The surface of CynR that the binder covers joins two kinds of ground. One is a set of helical faces where greasy side chains lie among acidic and basic ones, and the other is the loop at the very start of the chain, whose exposed backbone offers hydrogen-bonding groups. The target is the HTH-type transcriptional regulator CynR from Silicimonas sp., and the stretch shown may be only one domain of it. The binder is a nanobody. All structures here, and all effects on binding, come from computational prediction; nothing has been measured at the bench.

Target, CynR: MNPLTMKHLRYFEALARLGHFGRAAEDCAITQPALSMQIRELEEIVGAPLVERAARQIRLTALGEDFAARARDPARGRRAG
Starting nanobody: QVQLQESGGGLVQAGGSLRLSCKASGIIFRLYNMTWYRQAPGKERELVALITSDGFDFTVDSVKGRFTISRDNVQNTVYLEMNNLKPEDTAVYYCNARDARRRLNYWGQGTQVTVSS

Folding the sequences together gives this model.
Amino acid sequence: MNPLTMKHLRYFEALARLGHFGRAAEDCAITQPALSMQIRELEEIVGAPLVERAARQIRLTALGEDFAARARDPARGRRAG
Amino acid sequence: QVQLQESGGGLVQAGGSLRLSCKASGIIFRLYNMTWYRQAPGKERELVALITSDGFDFTVDSVKGRFTISRDNVQNTVYLEMNNLKPEDTAVYYCNARDARRRLNYWGQGTQVTVSS
Repeated sequence: MNPLTMKHLRYFEALARLGHFGRAAEDCAITQPALSMQIRELEEIVGAPLVERAARQIRLTALGEDFAARARDPARGRRAG
Repeated sequence: QVQLQESGGGLVQAGGSLRLSCKASGIIFRLYNMTWYRQAPGKERELVALITSDGFDFTVDSVKGRFTISRDNVQNTVYLEMNNLKPEDTAVYYCNARDARRRLNYWGQGTQVTVSS
């Protein structure tokens, strides 16, 4: 089992808000490679890309934009297990 | 052998409702993240809704407030409740079961949803 964690959501939210891997990593007090690995892990859990990496600037995919809104309020709709 | 069997599709008037079901066999269902995708003619398949094994759910903005994903781990079934359907929701809807850690990924055959205006 590979569960989605609050860490995945927090890191992705920071990336979406700051638009830059380096700035997001600094905000989260982790290294940029660690942030990148966590975002890739989230994309594997979701099963689709959230970030367009080919662009010169960081851009979210359409799915990534929608997911960022969800990541800003992660407790909504979630049930305690 | 893994099988995902979608059902519940059909023809409905705009504003109507449908509930899709996807029954899984051949997997330990409670351990899988379940996803609904859809594909309209001439378009790429797109994620519509996701529910993780631990109950985190997500729907895309275009269907937010209208579609609800849920799962029943006793019946090994994931549901997509679709309300206030619009012609743009017309597509083949696919069920997907994914275990990202083990890199296992299974697809159903799809069920057609057609929304007439």

Residues are numbered sequentially along each chain as shown, so the nanobody numbers follow no antibody scheme. In the starting model, CDR2 lies over the helices. F56 rests against L4, L9, F67 and R70 of the target, and F58 against L63, D66, F67 and R70. Between them, D57 pairs with R70 through both its backbone and its charge, while D54 forms a salt bridge with R78. L50 meets V46, and T52 meets L4. From the framework, L47 touches L63 and D61 bonds to D66 through its backbone, although the two acids sit close together. In CDR3, R98 reaches the backbone of E44 and lies on G47, A100 touches E44, and R101 touches N2. L31 in CDR1 covers M1. Each trial below alters the best design so far, called the reference.

Trial 1 introduces G55Y in CDR2, where G55 has no steady contact with the target. Assuming the binder acquires G55Y, the complex is predicted to be about as stable as before, and the reference stays unchanged. Y55 rests on G81 of the target, but the salt bridge from D54 to R78 disappears, so the new contact may merely offset the lost one.

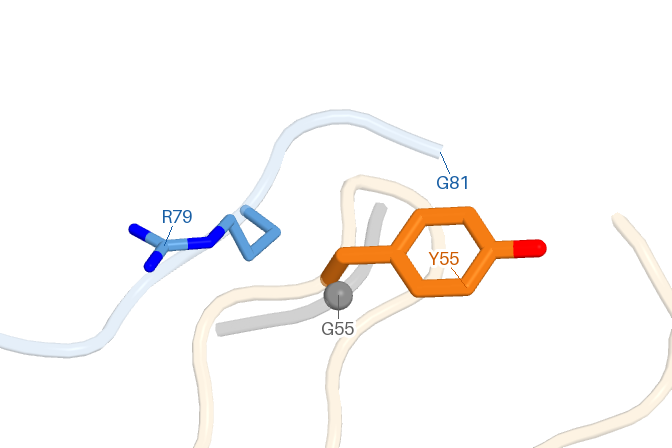
The mutation G55Y near R79 and G81 of the target, with the old side chain in gray, the new one in orange and the target's residues in blue. These views use one predicted model apiece and draw its polar contacts as dashes; the text follows the consensus of the predictions, so the two can differ.

Trial 2 combines S53T + G55Y + A100S. In the reference, S53 only grazes M1, G55 is free of steady contacts, and A100 in CDR3 lies against E44. Summary for the trio: a predicted improvement, and all three mutations enter the reference. S100 keeps E44 and adds a hydrogen bond to N2, Y55 now bonds to R79, and R101 reaches the backbone of M1, while L31 lets go of M1. The added polar contacts plausibly help, but the trial cannot divide the credit.

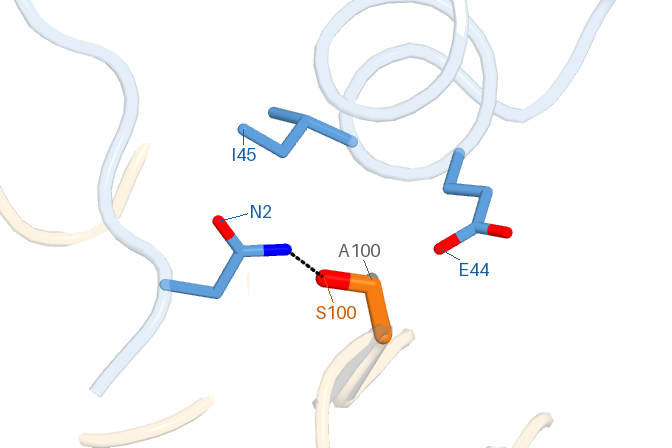
The mutation A100S beside N2, E44 and I45 of the target.

Trial 3 places D54N in CDR2, where D54 makes only slight contact with L4 and R78. D54N appears beneficial to binding in the prediction, and N54 joins the reference. Its side chain hydrogen-bonds to the backbone of L4 and lies against P3, and L31 covers M1 again. A neutral amide probably suits this stretch of loop backbone better than a charged acid.

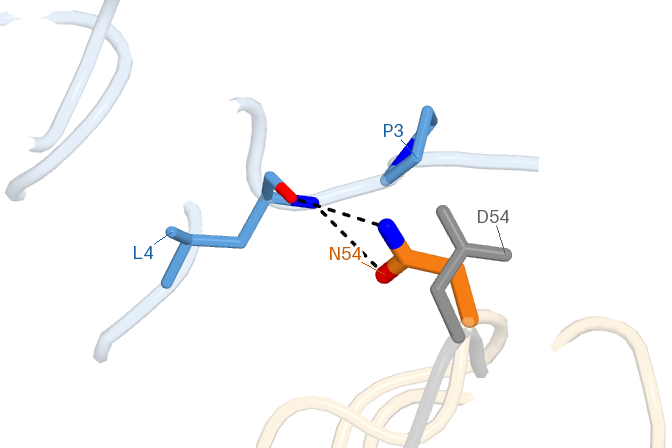
The mutation D54N beside P3 and L4 of the target.

Trial 4 turns to F58W, at the CDR2 position resting on L63, D66, F67 and R70. For this variant, the predicted affinity is greatly decreased relative to the reference, which stands. W58 keeps all of those neighbors and even gains a hydrogen bond to D66, so the contacts do not explain the loss.

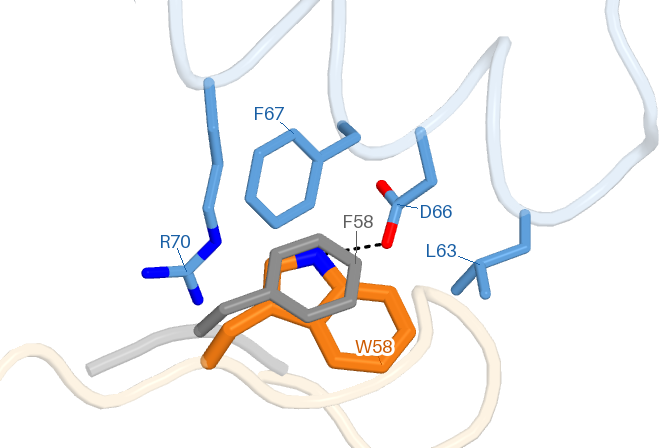
The mutation F58W among L63, D66, F67 and R70 of the target.

Trial 5 tests D57M. D57 holds R70 twice, by a backbone hydrogen bond and by a salt bridge from its side chain. In terms of binding the target, D57M presumably makes the binder on par with the reference, which is retained. The backbone bond to R70 survives and M57 lies on R79 instead; N33 also touches N2, and L47 touches V46. These contacts may compensate for the missing charge pair.

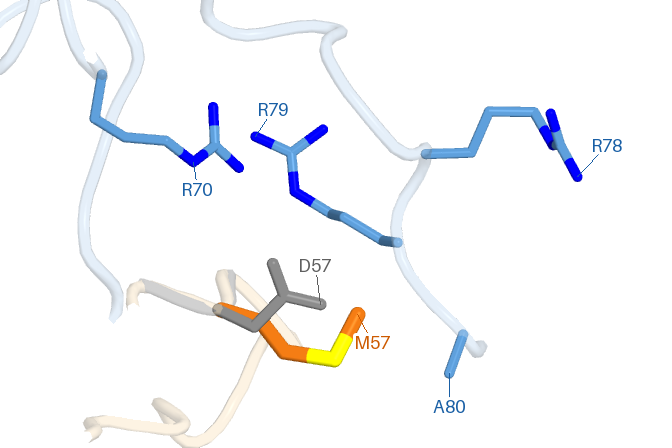
The mutation D57M near R70, R78, R79 and A80 of the target.

Trial 6 brings L31Y to CDR1, where L31 covers M1. Assuming the binder acquires L31Y, the complex is expected to be roughly as stable as before, and L31 remains in the reference. Y31 still covers M1 and its backbone bonds to N2. Either side chain apparently offers enough nonpolar surface for the methionine.

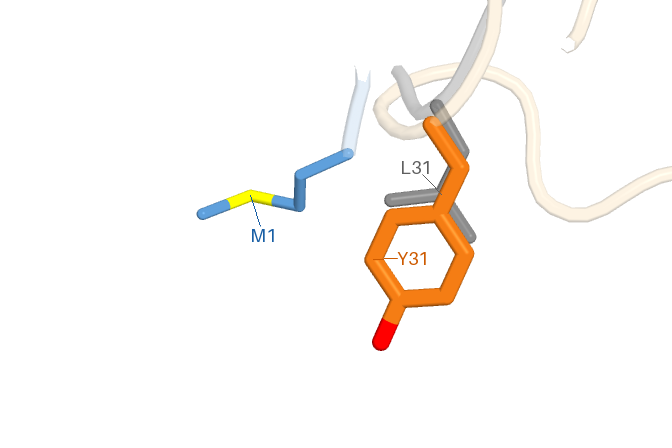
The mutation L31Y beside M1 of the target.

Trial 7 joins R98K + S100P + R101K, all in CDR3. R98 bonds to the backbone of E44 and lies on G47, S100 bonds to N2 and touches E44, and R101 bonds to the backbone of M1. Summary for the trio: a predicted setback, and none of it is carried forward. K98 keeps G47 and P100 keeps E44, but those side-chain hydrogen bonds are gone and K101 only brushes M1. Their loss is a likely cause, though it cannot be pinned on one mutation.

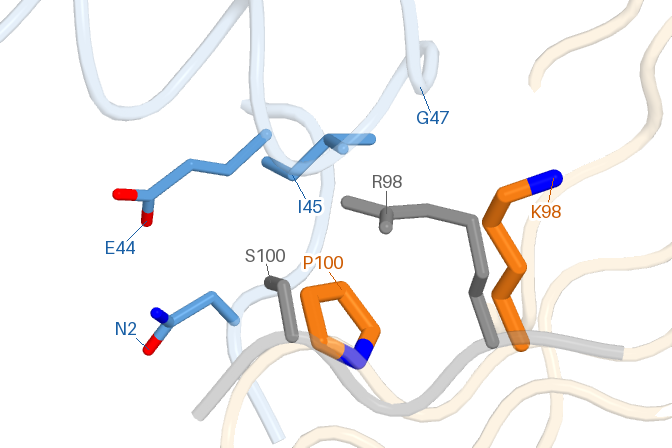
The mutations R98K and S100P near N2, E44, I45 and G47 of the target.

Trial 8 examines F56L in CDR2, where F56 touches L4, L9, F67 and R70. F56L appears strongly detrimental to binding in the prediction, so F56 stays. L56 reaches only L4, probably because leucine is smaller and lacks the flat aromatic ring.

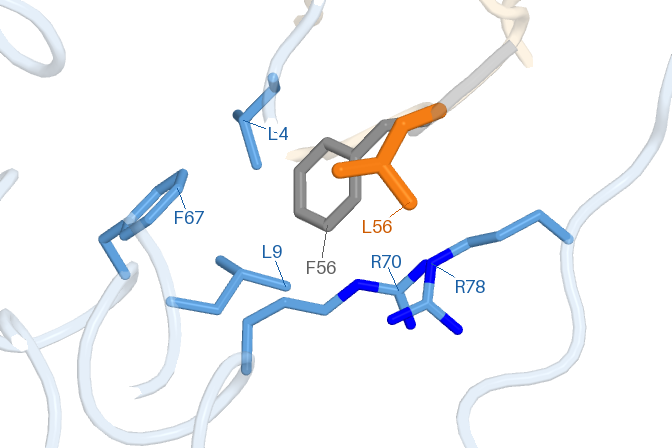
The mutation F56L among L4, L9, F67, R70 and R78 of the target.

Trial 9 groups D57Y + F58L + R98M. The old residues supply the double hold on R70, the aromatic contact with L63, D66, F67 and R70, and the bond to the backbone of E44. For this variant, the computed affinity falls far below that of the reference, which is kept. The model offers no placement firm enough to read new contacts from, so the three effects cannot be separated.

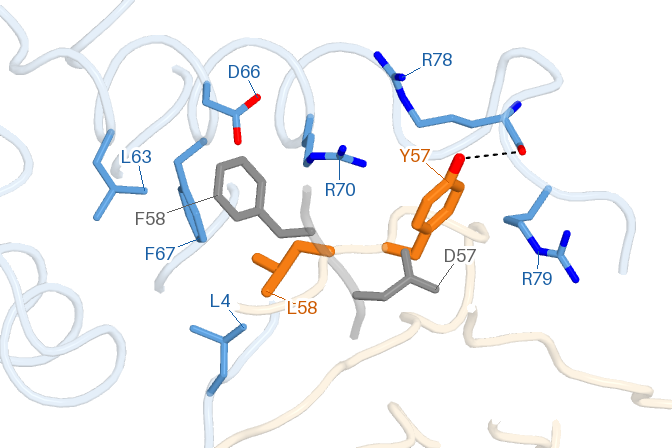
The mutations D57Y and F58L near L4, L63, D66, F67, R70, R78 and R79 of the target.

Trial 10 makes R98W alone, replacing the CDR3 arginine that bonds to the backbone of E44 and lies on G47. In terms of binding the target, R98W presumably makes the binder far inferior to the reference, and R98 is retained. The predicted pose is too uncertain to show what W98 touches. Exchanging a flexible, charged side chain for a bulky, neutral one is a plausible cause.

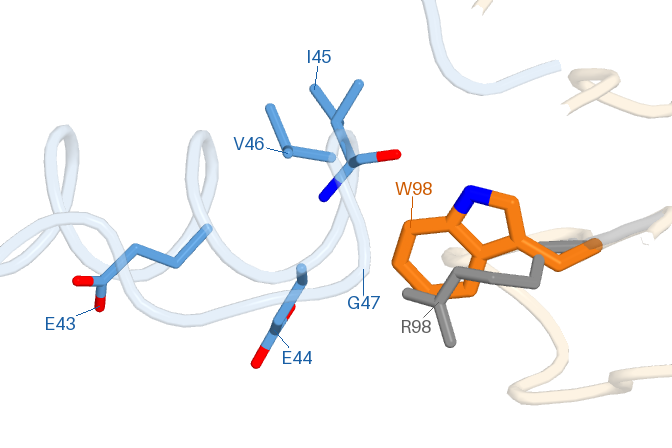
The mutation R98W, laid onto the reference pose, near E43, E44, I45, V46 and G47 of the target.

Trial 11 unites L31W + T53V + N54L. L31 covers M1, T53 lightly touches M1, N2 and P3, and N54 lies on P3 and bonds to the backbone of L4. Assuming the binder acquires all three, the complex is predicted to be much less stable, and the reference does not change. No reliable arrangement emerges. Leucine cannot replace the side-chain hydrogen bond of N54, which may contribute, but the mutations are not tested apart here.

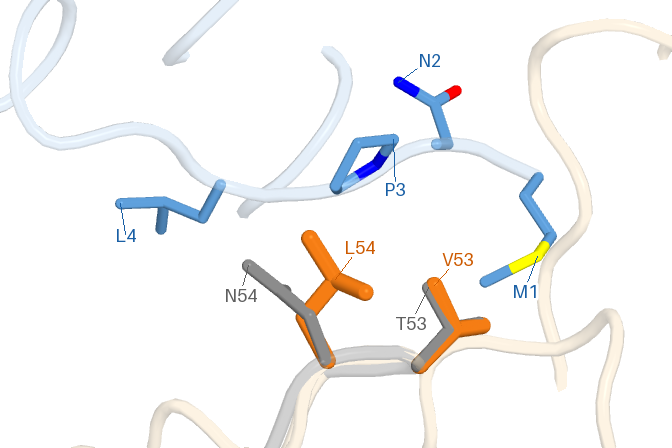
The mutations T53V and N54L, laid onto the reference pose, near M1, N2, P3 and L4 of the target.

Trial 12 assembles T52R + N54G + R98N. T52 touches L4, N54 holds P3 and the backbone of L4, and R98 holds the backbone of E44 and G47. Summary for the trio: a large predicted setback, with nothing carried forward. The model is again unsure how the binder sits. Glycine has no side chain with which to keep N54's bond, but the shares of the three remain unknown.

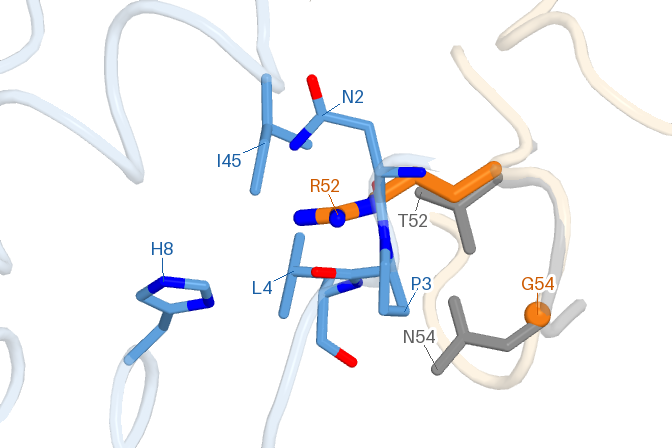
The mutations T52R and N54G, laid onto the reference pose, near N2, P3, L4, H8 and I45 of the target.

Trial 13 isolates N54K, at the position that touches P3 and bonds to the backbone of L4. N54K appears highly detrimental to binding in the prediction, and N54 is kept. K54 comes only lightly near R79, and S100 loses its bond to N2. A positive charge beside arginine is probably unwelcome.

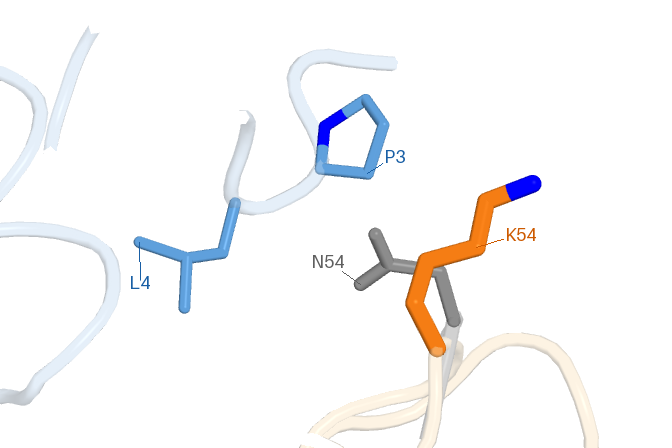
The mutation N54K beside P3 and L4 of the target.

Trial 14 puts N54F at the same place, against the same contacts with P3 and L4. For this variant, the predicted affinity is far lower than that of the reference, which stands. The pose shifts: F54 settles on T5, M6 and L9, and F56 gains P74 but leaves L4, while L31 parts from M1 and L50 from V46. The bulky ring probably does not fit the original arrangement.

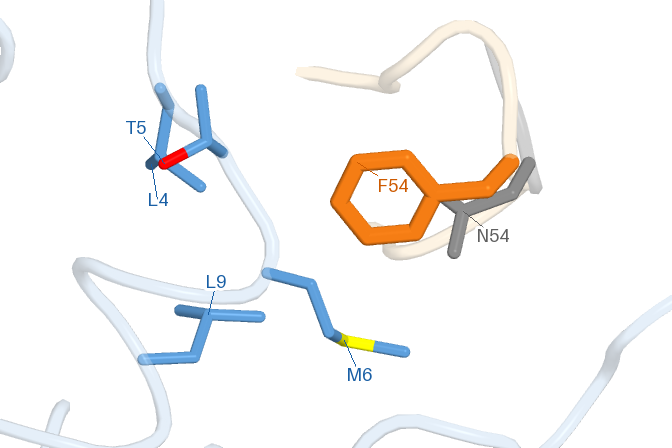
The mutation N54F near L4, T5, M6 and L9 of the target, with the old binder laid onto the new pose.

Trial 15 merges N33D + L50F + S100N. N33 in CDR1 bonds to the backbone of N2, L50 touches V46, and S100 bonds to N2 and touches E44. In terms of binding the target, the trio presumably makes the binder far inferior to the reference, which is unchanged. The placement cannot be trusted in detail. An added acid and two larger side chains may each disturb the fit, but the trial does not tell them apart.

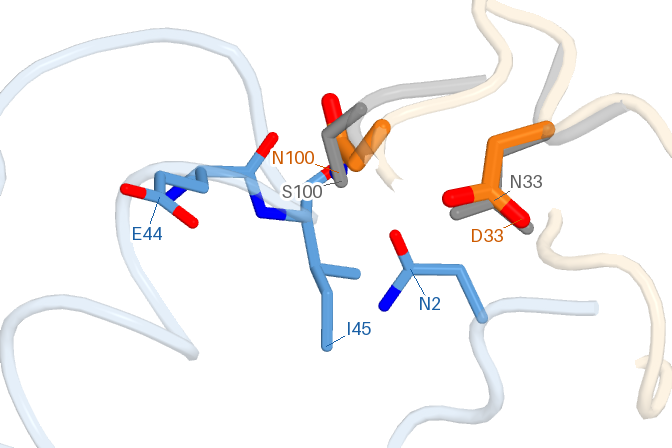
The mutations N33D and S100N, laid onto the reference pose, near N2, E44 and I45 of the target.

Trial 16 returns to position 58 with F58M, where F58 touches L63, D66, F67 and R70. Assuming the binder acquires F58M, the complex is expected to be less stable, and F58 remains. M58 keeps D66, F67 and R70 but misses L63, and D61 loses its packing against D66. The flexible methionine probably fills the site less well than the aromatic ring.

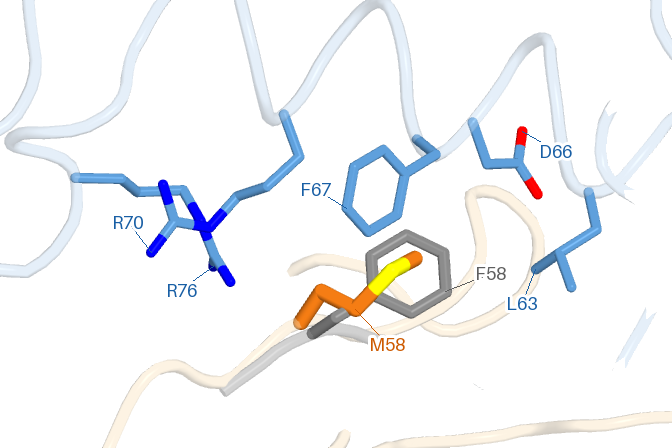
The mutation F58M near L63, D66, F67, R70 and R76 of the target.

Trial 17 assigns R98L, replacing the arginine that bonds to the backbone of E44 and lies on G47. Summary for R98L: a large predicted setback, and R98 is retained. No dependable pose results. Leucine can neither carry the charge nor form the side-chain hydrogen bond, which is a likely reason.

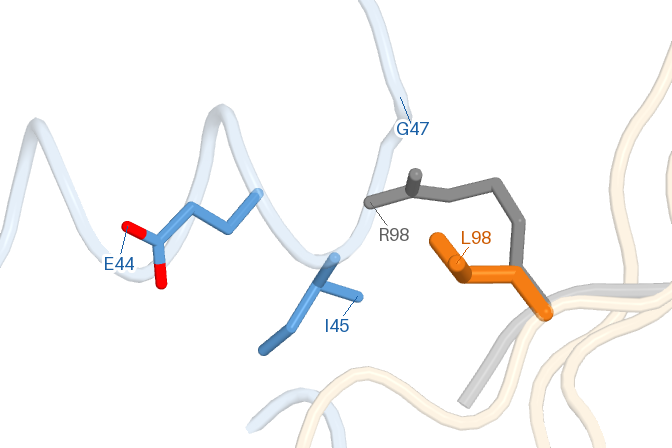
The mutation R98L, laid onto the reference pose, near E44, I45 and G47 of the target.

Trial 18 pairs L31W + N33T in CDR1. L31 covers M1, and N33 bonds to the backbone of N2. The pair appears beneficial to binding in the prediction, and both mutations enter the reference. Yet W31 only skims M1 and T33 only skims I45, so the contacts do not account for the gain, nor can it be assigned to either mutation.

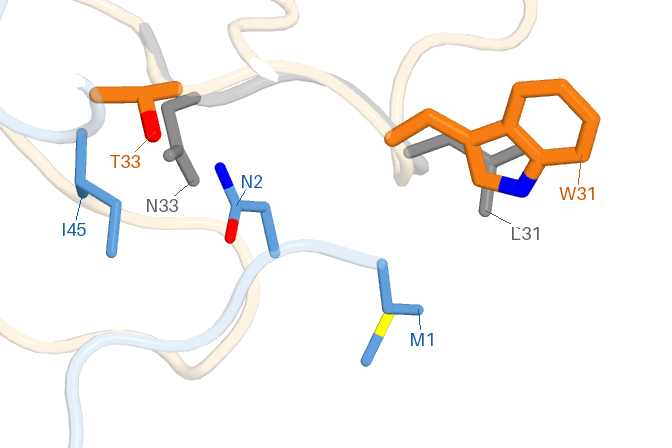
The mutations L31W and N33T near M1, N2 and I45 of the target.

With the trials complete, the design from trial 18 is the overall best. It carries L31W + N33T + S53T + D54N + G55Y + A100S, and is predicted to bind far better than the start, through an interface the model places with confidence.

Final nanobody: QVQLQESGGGLVQAGGSLRLSCKASGIIFRWYTMTWYRQAPGKERELVALITTNYFDFTVDSVKGRFTISRDNVQNTVYLEMNNLKPEDTAVYYCNARDSRRRLNYWGQGTQVTVSS

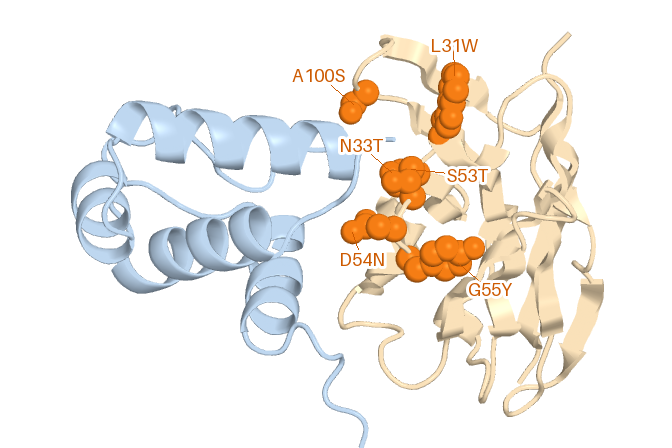
The whole final complex, with the target in pale blue, the binder in pale orange and the side chains that differ from the start as orange spheres.

What this target wants from a binder, as far as the predictions show, is an aromatic CDR2 set against its helices and well-placed polar groups along its first loop. They favor phenylalanine at 56, which spans L4, L9, F67 and R70, and at 58, where neither the larger tryptophan nor the flexible methionine serves as well. At 54 they favor a small, neutral side chain that can hydrogen-bond to the backbone of L4; lysine and phenylalanine both fare far worse there, and leucine and glycine appear only in losing combinations. At 98 they favor arginine, which holds the backbone of E44. Tryptophan and leucine are poor substitutes on their own, while lysine, methionine and asparagine fail in company, so their own effects stay open.

Other positions are more forgiving or less certain. D57 pairs with R70, yet methionine does about as well, so that charge does not seem essential. Serine at 100 arrives within a winning trio and bonds to N2, whereas proline and asparagine there belong to losing groups. In CDR1, tyrosine at 31 changes little, and tryptophan wins beside N33T but loses beside T53V + N54L, so its value depends on its partners or is masked by them. L50 and T52 touch V46 and L4, but they are altered only in losing groups, and the framework contacts of L47 and D61 are never tested directly. Overall, the predictions favor keeping the two phenylalanines, N54 and R98, and avoiding bulk or positive charge at 54 and the loss of arginine at 98.